Interviewer: The target is bacteriophage lambda head decoration protein D.

Target sequence: MQYFTDVLTLTAIPTTTWEALDLVGFDDAKVTADDAPVKGVAKHPCTVIGDPTAVMVVGVARVRARGVVTKGAKLISAAAGGVKVAGATPANVFATALTAAADGEFVDILVR

Starting minibinder sequence: SAYRIRQLARRVRRIARKYGIHKNLNFSRRFSSIVRSRDARMLRMARAQWYENNLFDDLELEDITRLYYLMHGIIDEIEA

Folding the sequences together gives this model.
Amino acid sequence: MQYFTDVLTLTAIPTTTWEALDLVGFDDAKVTADDAPVKGVAKHPCTVIGDPTAVMVVGVARVRARGVVTKGAKLISAAAGGVKVAGATPANVFATALTAAADGEFVDILVR
Amino acid sequence: SAYRIRQLARRVRRIARKYGIHKNLNFSRRFSSIVRSRDARMLRMARAQWYENNLFDDLELEDITRLYYLMHGIIDEIEA
Repeated sequence: MQYFTDVLTLTAIPTTTWEALDLVGFDDAKVTADDAPVKGVAKHPCTVIGDPTAVMVVGVARVRARGVVTKGAKLISAAAGGVKVAGATPANVFATALTAAADGEFVDILVR
Repeated sequence: SAYRIRQLARRVRRIARKYGIHKNLNFSRRFSSIVRSRDARMLRMARAQWYENNLFDDLELEDITRLYYLMHGIIDEIEA
């Protein structure tokens, strides 16, 4: 079972802790809001603020869906974690769904 | 303790072997050298580099996460 197919992964210096598959913002903090700017997807946990960590910024990742996701949907961050389908006027679409998913299931997303 | 570090390192190697990663000398040789020298700073850096270089991309999520925590346990034992 593959959770990442990276095109580009960068080292981040985290300002918060996070778990694997959490979304990471351009401020190197865990994303906790709907429709927030997203830099990438955490490849592993961060337990110590300031430790170098790996974040996939371009590629395919498997993350949690919040609400139903249809294949091809434009995706934004979800406040509870993972991704949700963008509404009518999103500010920060960052990914496209490669698979469909029910609420709480894994969805494959293309980040580019 | 040396015993505790060896136990944690054995667990890391078991996961690596499950996925064939033990055959990657940039991992297996470097990991062994770092553990032998008790270089916690180098382990933090190497850990990040292995994830950044996609070494663990094909693992199940539980094992991706477990490798992180096992290596962190080694770091904690060295620094204790």

Designer: All structures and outcomes discussed here are a model's predictions, plausible but unconfirmed by measurement.

Interviewer: The first mutant has I64K and Y68W, both in the binder's fourth helix. What do they change?

Designer: I64 only grazes target K43, while Y68 rests against target H44, P45 and T47 and hydrogen-bonds to T47's side chain and backbone. The pair is predicted to impair binding. The mutant has no reliable placement on the target, so its contacts are unknown, though tryptophan lacks the hydroxyl that probably makes those bonds.

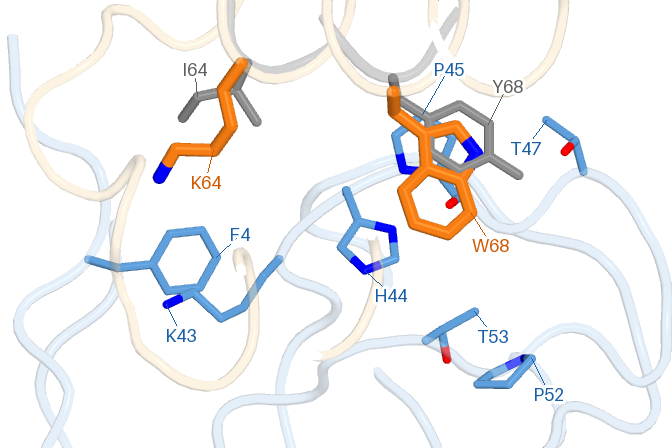
Y68W and I64K near target K43, H44, P45 and T47, with old side chains in gray, new ones in orange and target residues in blue. These views use one predicted model apiece and draw its polar contacts as dashes; a bond that most other predictions lack is treated as absent in the text.

Interviewer: What about D57M with Y69D?

Designer: D57, in the binder's loop between the third and fourth helices, touches target F4 and forms a salt bridge with K43, but lies near the target's similarly charged D6. Binder Y69 leans on target P45 and T47. This mutant is a poorer predicted binder. Its position is uncertain, but losing either the salt bridge or the aromatic ring could contribute.

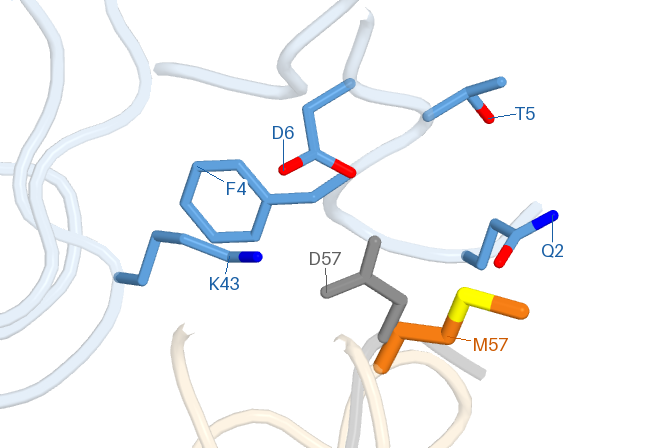
D57M beside target F4, D6 and K43.

Interviewer: Y68M and Y69N replace both binder tyrosines that cover target P45 and T47. How does that go?

Designer: The predicted effect is negative. No dependable complex emerges, so I can only infer that this target loop suits broad rings, which commonly stack well against proline, better than a flexible chain and a small amide.

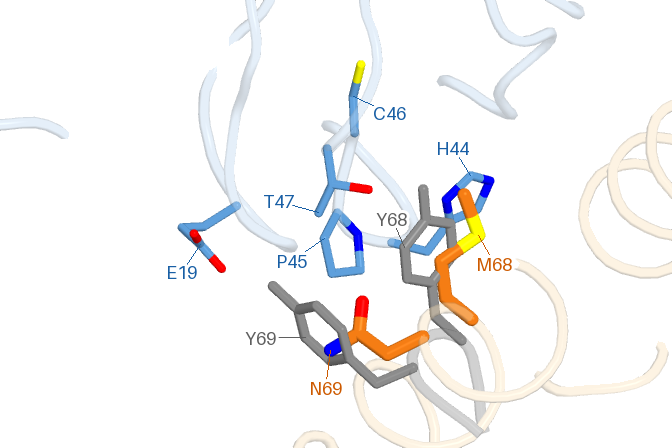
Y68M and Y69N with target E19 and the loop from H44 to T47.

Interviewer: How about Y51Q with D57E?

Designer: Y51, in the binder's third helix, lies against target H44 and hydrogen-bonds through its own backbone to target K43, the salt-bridge partner of D57. Predicted binding is about unchanged, so the starting design stays. Q51 keeps the tyrosine's contacts and adds hydrogen bonds to target T53 and the backbone of A54, while E57 loses the salt bridge. Gains and losses may cancel.

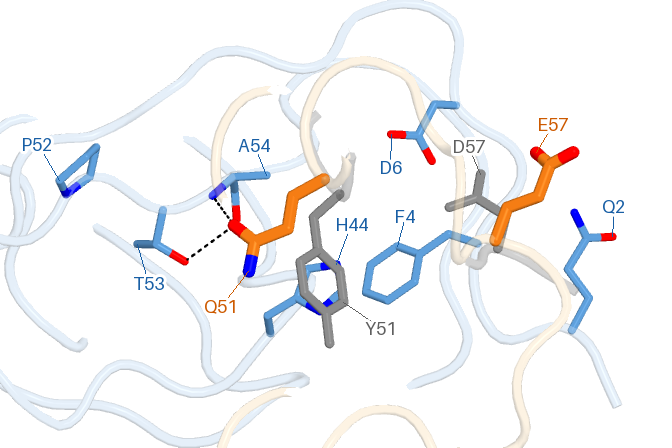
Y51Q and D57E among target F4, D6, H44, T53 and A54.

Interviewer: Next come L59Y and L61F. Where do those leucines sit?

Designer: L59, in the binder's loop, brushes target Y3, and L61, in the fourth helix, nestles against target Y3 and L21. The mutant is predicted to bind worse. Its arrangement on the target is unresolved. The rings may be too bulky here, but I cannot single out either one.

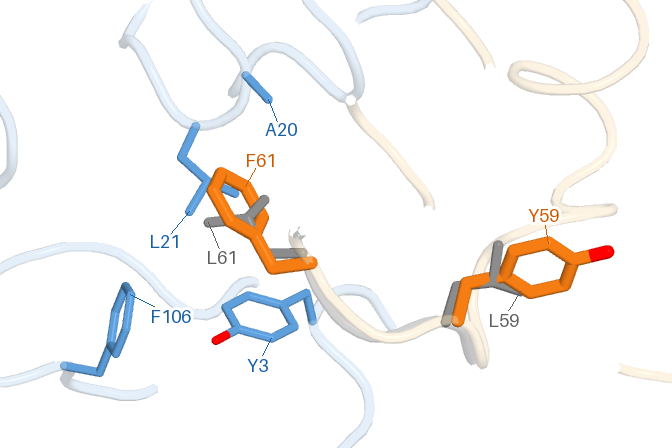
L61F and L59Y near target Y3, A20, L21 and F106.

Interviewer: And Y51L together with N54K?

Designer: Y51 contacts target K43 and H44, and the binder's loop residue N54 touches target D6 and hydrogen-bonds to K43. These substitutions are predicted to impair binding severely. There is no trustworthy structure to explain it, although a lysine placed beside target K43 could be repelled, and leucine may cover H44 poorly.

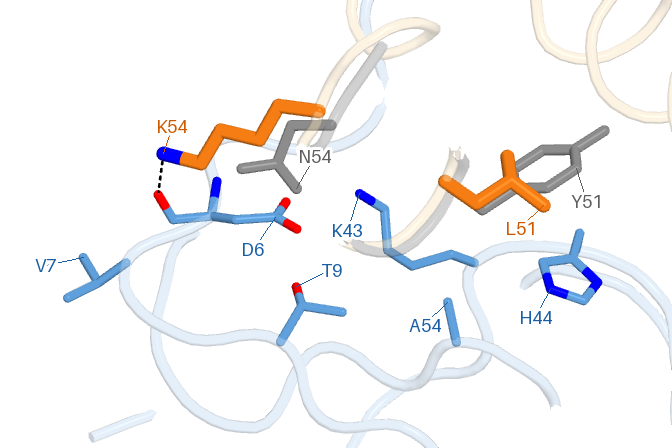
Y51L and N54K beside target D6, K43 and H44.

Interviewer: R44L and E52D both fall in the binder's third helix. What is at stake there?

Designer: R44 forms a salt bridge with target D51, while E52 reaches a target strand, touching T9 and hydrogen-bonding to T11. The predicted effect is strongly negative. The new contacts cannot be assigned, but leucine cannot form a salt bridge, and aspartate, despite keeping the charge, may fall short of T11.

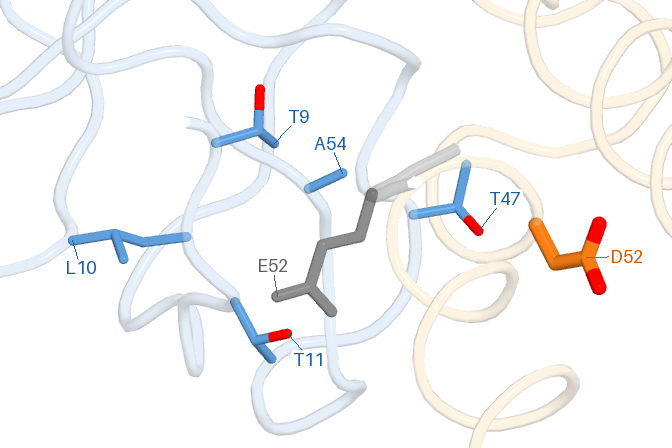
E52D, overlaid on the earlier design's pose, near target T9, L10 and T11.

Interviewer: E52H and Y68I replace the residues that hydrogen-bond to target T11 and T47. What follows?

Designer: The result is a poorer predicted binder, with no settled position on the target. Isoleucine's side chain cannot hydrogen-bond, and histidine differs from glutamate in shape and charge, so either site might suffer.

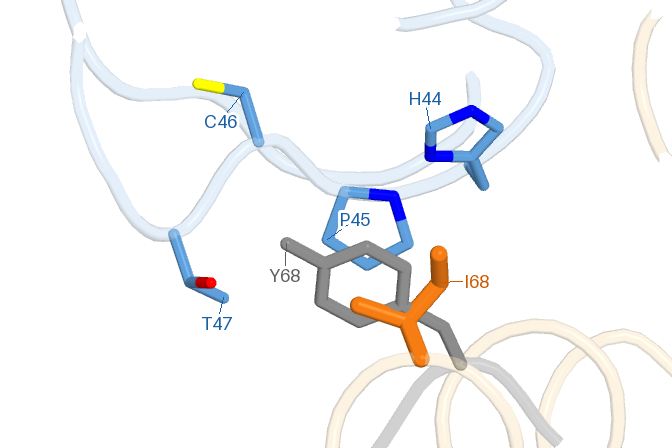
Y68I against target H44, P45, C46 and T47.

Interviewer: Take L61W and Y69F, where the leucine meets target Y3 and L21 and the tyrosine meets target P45 and T47.

Designer: That mutant is predicted to bind much worse, and its geometry is too uncertain to read. Tryptophan may overcrowd a hydrophobic patch that fits leucine, though the loss of the tyrosine's hydroxyl could matter too.

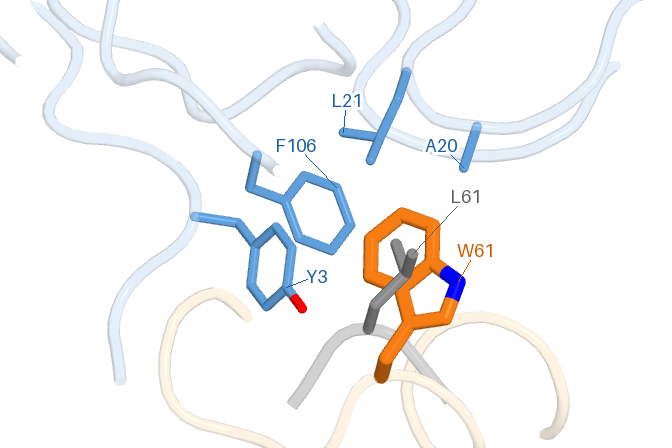
L61W with target Y3, A20, L21 and F106.

Interviewer: What happens with D58L and Y68R?

Designer: D58, in the binder's loop, skims target M1 and Q2, and Y68 lies along the target loop from H44 to T47. The pair is predicted to be very harmful. Without a credible complex the reason is tentative: arginine can donate hydrogen bonds, but probably cannot reproduce the fit of a rigid ring tipped with a hydroxyl.

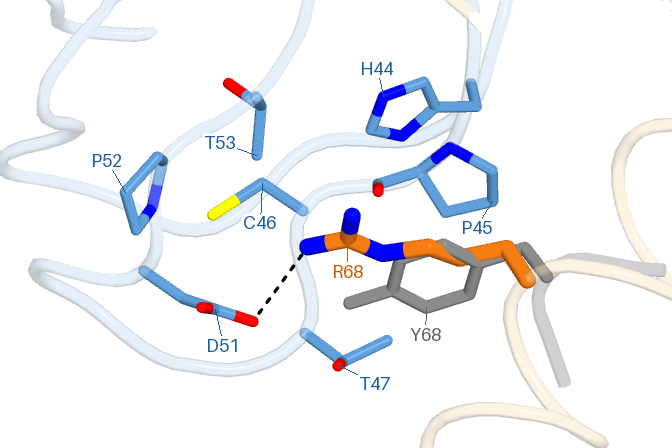
Y68R near target H44, P45, T47 and D51.

Interviewer: Y51W and D57Q change the ring on target H44 and the aspartate between target D6 and K43. How do they fare?

Designer: They are predicted to be harmless but bring no gain, and are not kept. W51 retains the backbone hydrogen bond and rests on target K43 and H44, whereas Q57 makes only glancing contact with target Q2, Y3 and F4. Position 51 appears to accept quite different side chains. At 57, relief from repulsion may be offset by the lost salt bridge.

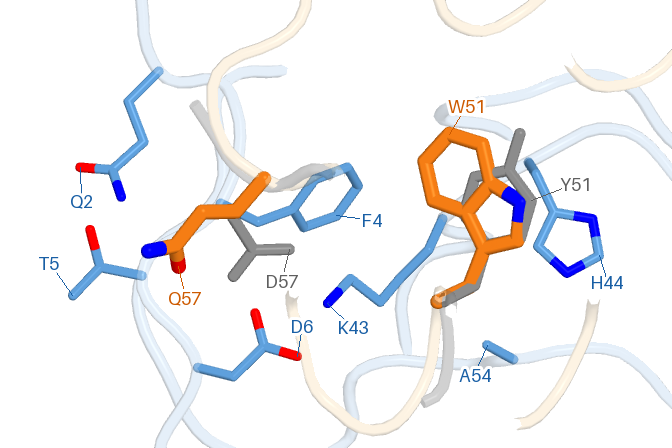
D57Q and Y51W among target F4, D6, K43 and H44.

Interviewer: Now R44K and D57N, at the residues that form salt bridges with target D51 and K43, respectively?

Designer: This mutant is predicted to bind far better and becomes the best design so far. K44 keeps the salt bridge and also presses against target D51. N57 hydrogen-bonds to both target D6 and K43. Asparagine is about the size of aspartate but is neutral and can donate hydrogen bonds, so it plausibly turns repulsion from D6 into attraction, where the longer glutamine fails to engage. Still, this pair alone cannot divide the credit.

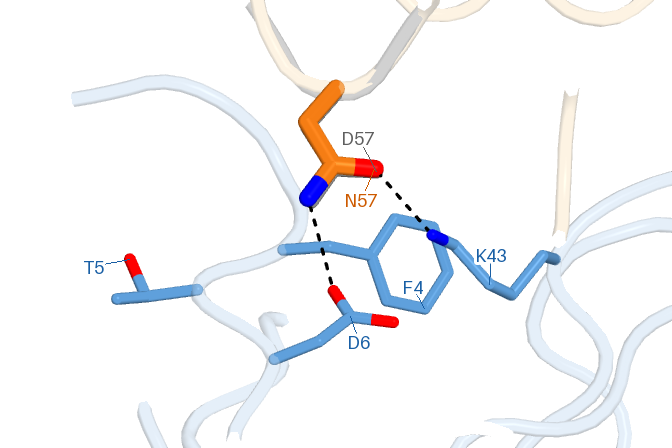
D57N beside target F4, T5, D6 and K43.

Interviewer: On that design, what do K44R and H72Q do?

Designer: K44 pairs with target D51, and H72, in the binder's fourth helix, sits against target T47. The substitutions are predicted to improve binding, and both carry forward. The restored arginine keeps the salt bridge, while Q72 only brushes target T47, V48 and D51. These contacts do not explain the gain. Lysine at 44 does look dispensable, which points toward N57 as the source of the previous improvement.

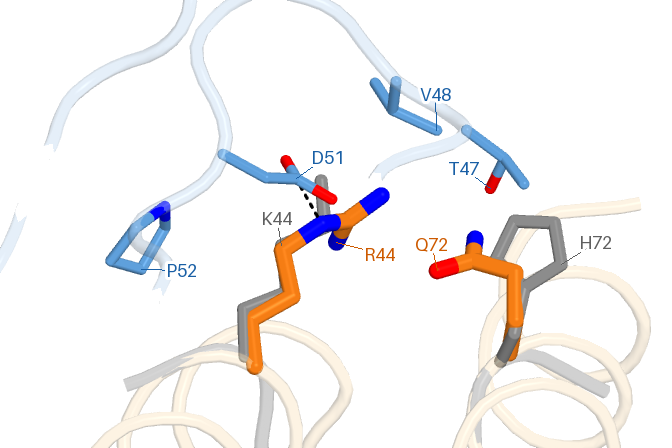
K44R and H72Q near target T47, V48, D51 and P52.

Interviewer: What about D58Q with Y68I?

Designer: In the best design so far, D58 hydrogen-bonds to target Q2, and Y68 still bonds to target T47. The mutant is a much poorer predicted binder. Q58 has no lasting contact, and I68 touches target H44 and P45 but loses T47 altogether. Binder Y69 also gives up contacts with target E19 and P45. Hydrophobic contact alone seems insufficient at 68, though the lost bond to Q2 may share the blame.

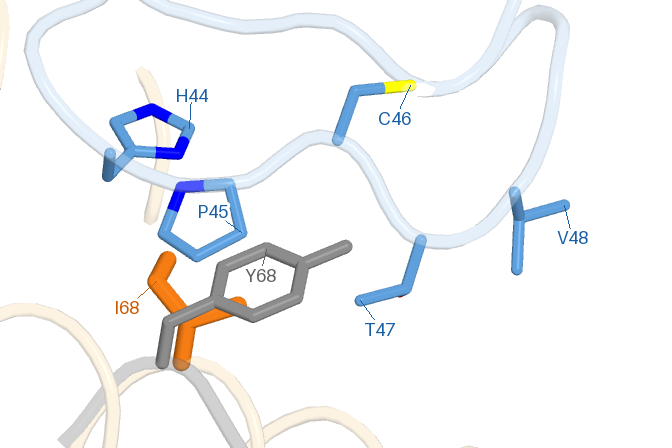
Y68I alongside the target loop from H44 to V48.

Interviewer: N54G and R66G each put a glycine into the binder. What comes of that?

Designer: N54 touches target D6 and hydrogen-bonds to K43, while R66, in the fourth helix, has no regular partner on the target. The predicted effect is positive, making this the best design so far. G54 hardly reaches D6 and K43, and G66 remains uninvolved, but binder N57 gains a backbone-to-backbone hydrogen bond with target Y3. Glycine allows unusual backbone angles, so G54 may let the loop settle more favorably, although its effect is not separated from that of G66.

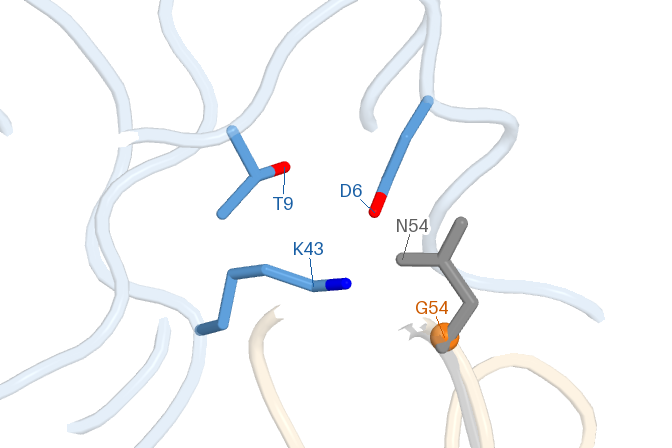
N54G near target D6, T9 and K43.

Interviewer: And Y51E with N57K?

Designer: Y51 holds its contacts with target K43 and H44, and N57 now engages target Y3, F4 and K43. The pair is predicted to impair binding greatly. E51 hydrogen-bonds to target H44 and the backbone of A54, but the backbone bond to K43 is gone. K57 loses the asparagine's hydrogen bonds and makes only faint contact. Lysine is probably too long, and unfavorably charged beside K43, though E51 may contribute.

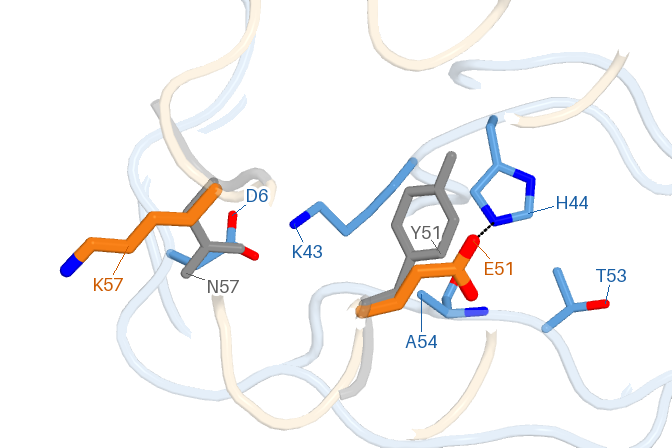
N57K and Y51E, with the old binder overlaid on the new pose, near target D6, K43, H44 and A54.

Interviewer: What do R47H and T65I do?

Designer: R47, in the binder's third helix, joins R44 in pairing with target D51, and T65, in the fourth, rests on target P45. The mutant is predicted to bind far worse. I65 still meets P45, but H47 loses hold of the target, and binder N57 loses its contacts with target Y3 and F4. The shorter, mostly neutral histidine likely cannot replace the salt bridge, and the bulkier isoleucine may also shift the binder.

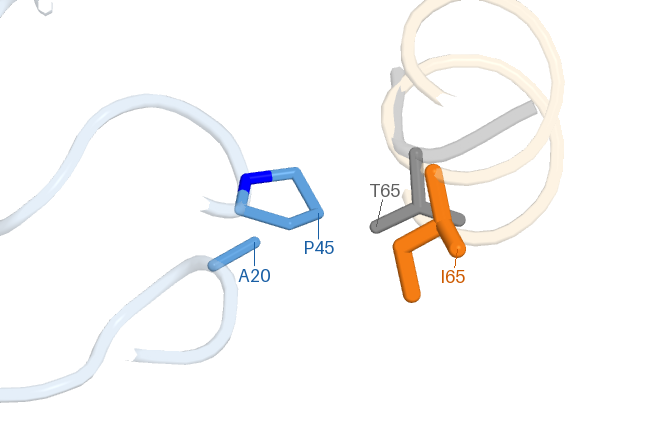
T65I beside target A20 and P45.

Interviewer: Which design comes out best overall?

Designer: The one carrying N54G, D57N, R66G and H72Q, with arginine back at 44. It is predicted to bind far better than the start, and its interface is modelled with confidence.

Final sequence: SAYRIRQLARRVRRIARKYGIHKNLNFSRRFSSIVRSRDARMLRMARAQWYENGLFNDLELEDITGLYYLMQGIIDEIEA

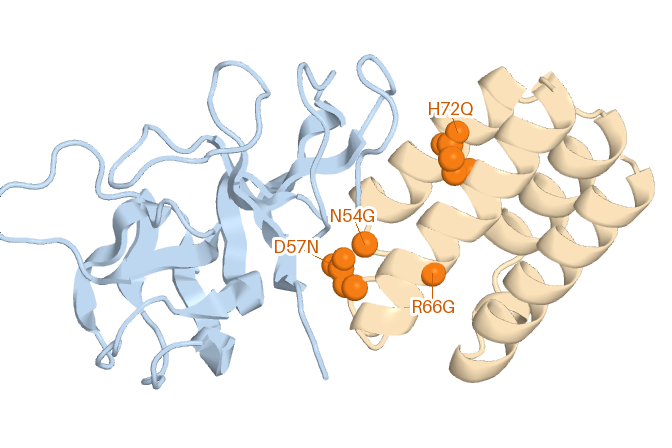
The whole final complex, with the target in pale blue, the binder in pale orange and the substitutions N54G, D57N, R66G and H72Q as orange spheres.

Interviewer: So what does this target want from a binder?

Designer: The substitutions come in pairs, so preferences at single positions are inferences. Along the binder's third helix, the predictions favor long, positive side chains at 44 and 47 facing target D51, and glutamate at 52 reaching target T11, with the small A48 lying against target P52 and T53. Position 51 appears to accept tyrosine, tryptophan or glutamine, which all cover target H44 and preserve the backbone bond to K43.

In the binder's loop, they favor a short, neutral amide at 57 beside the target's oppositely charged D6 and K43, aspartate at 58 for target Q2, and possibly glycine at 54. In the fourth helix, they favor leucine at 61 against target Y3 and L21, threonine at 65 on target P45, and tyrosines at 68 and 69, whose rings cover target P45 and T47 while they hydrogen-bond to T47 and E19, respectively.

The predictions argue against replacing those tyrosines, putting bulky rings at 61, shortening E52, giving up the salt bridges to target D51, or placing lysine next to target K43.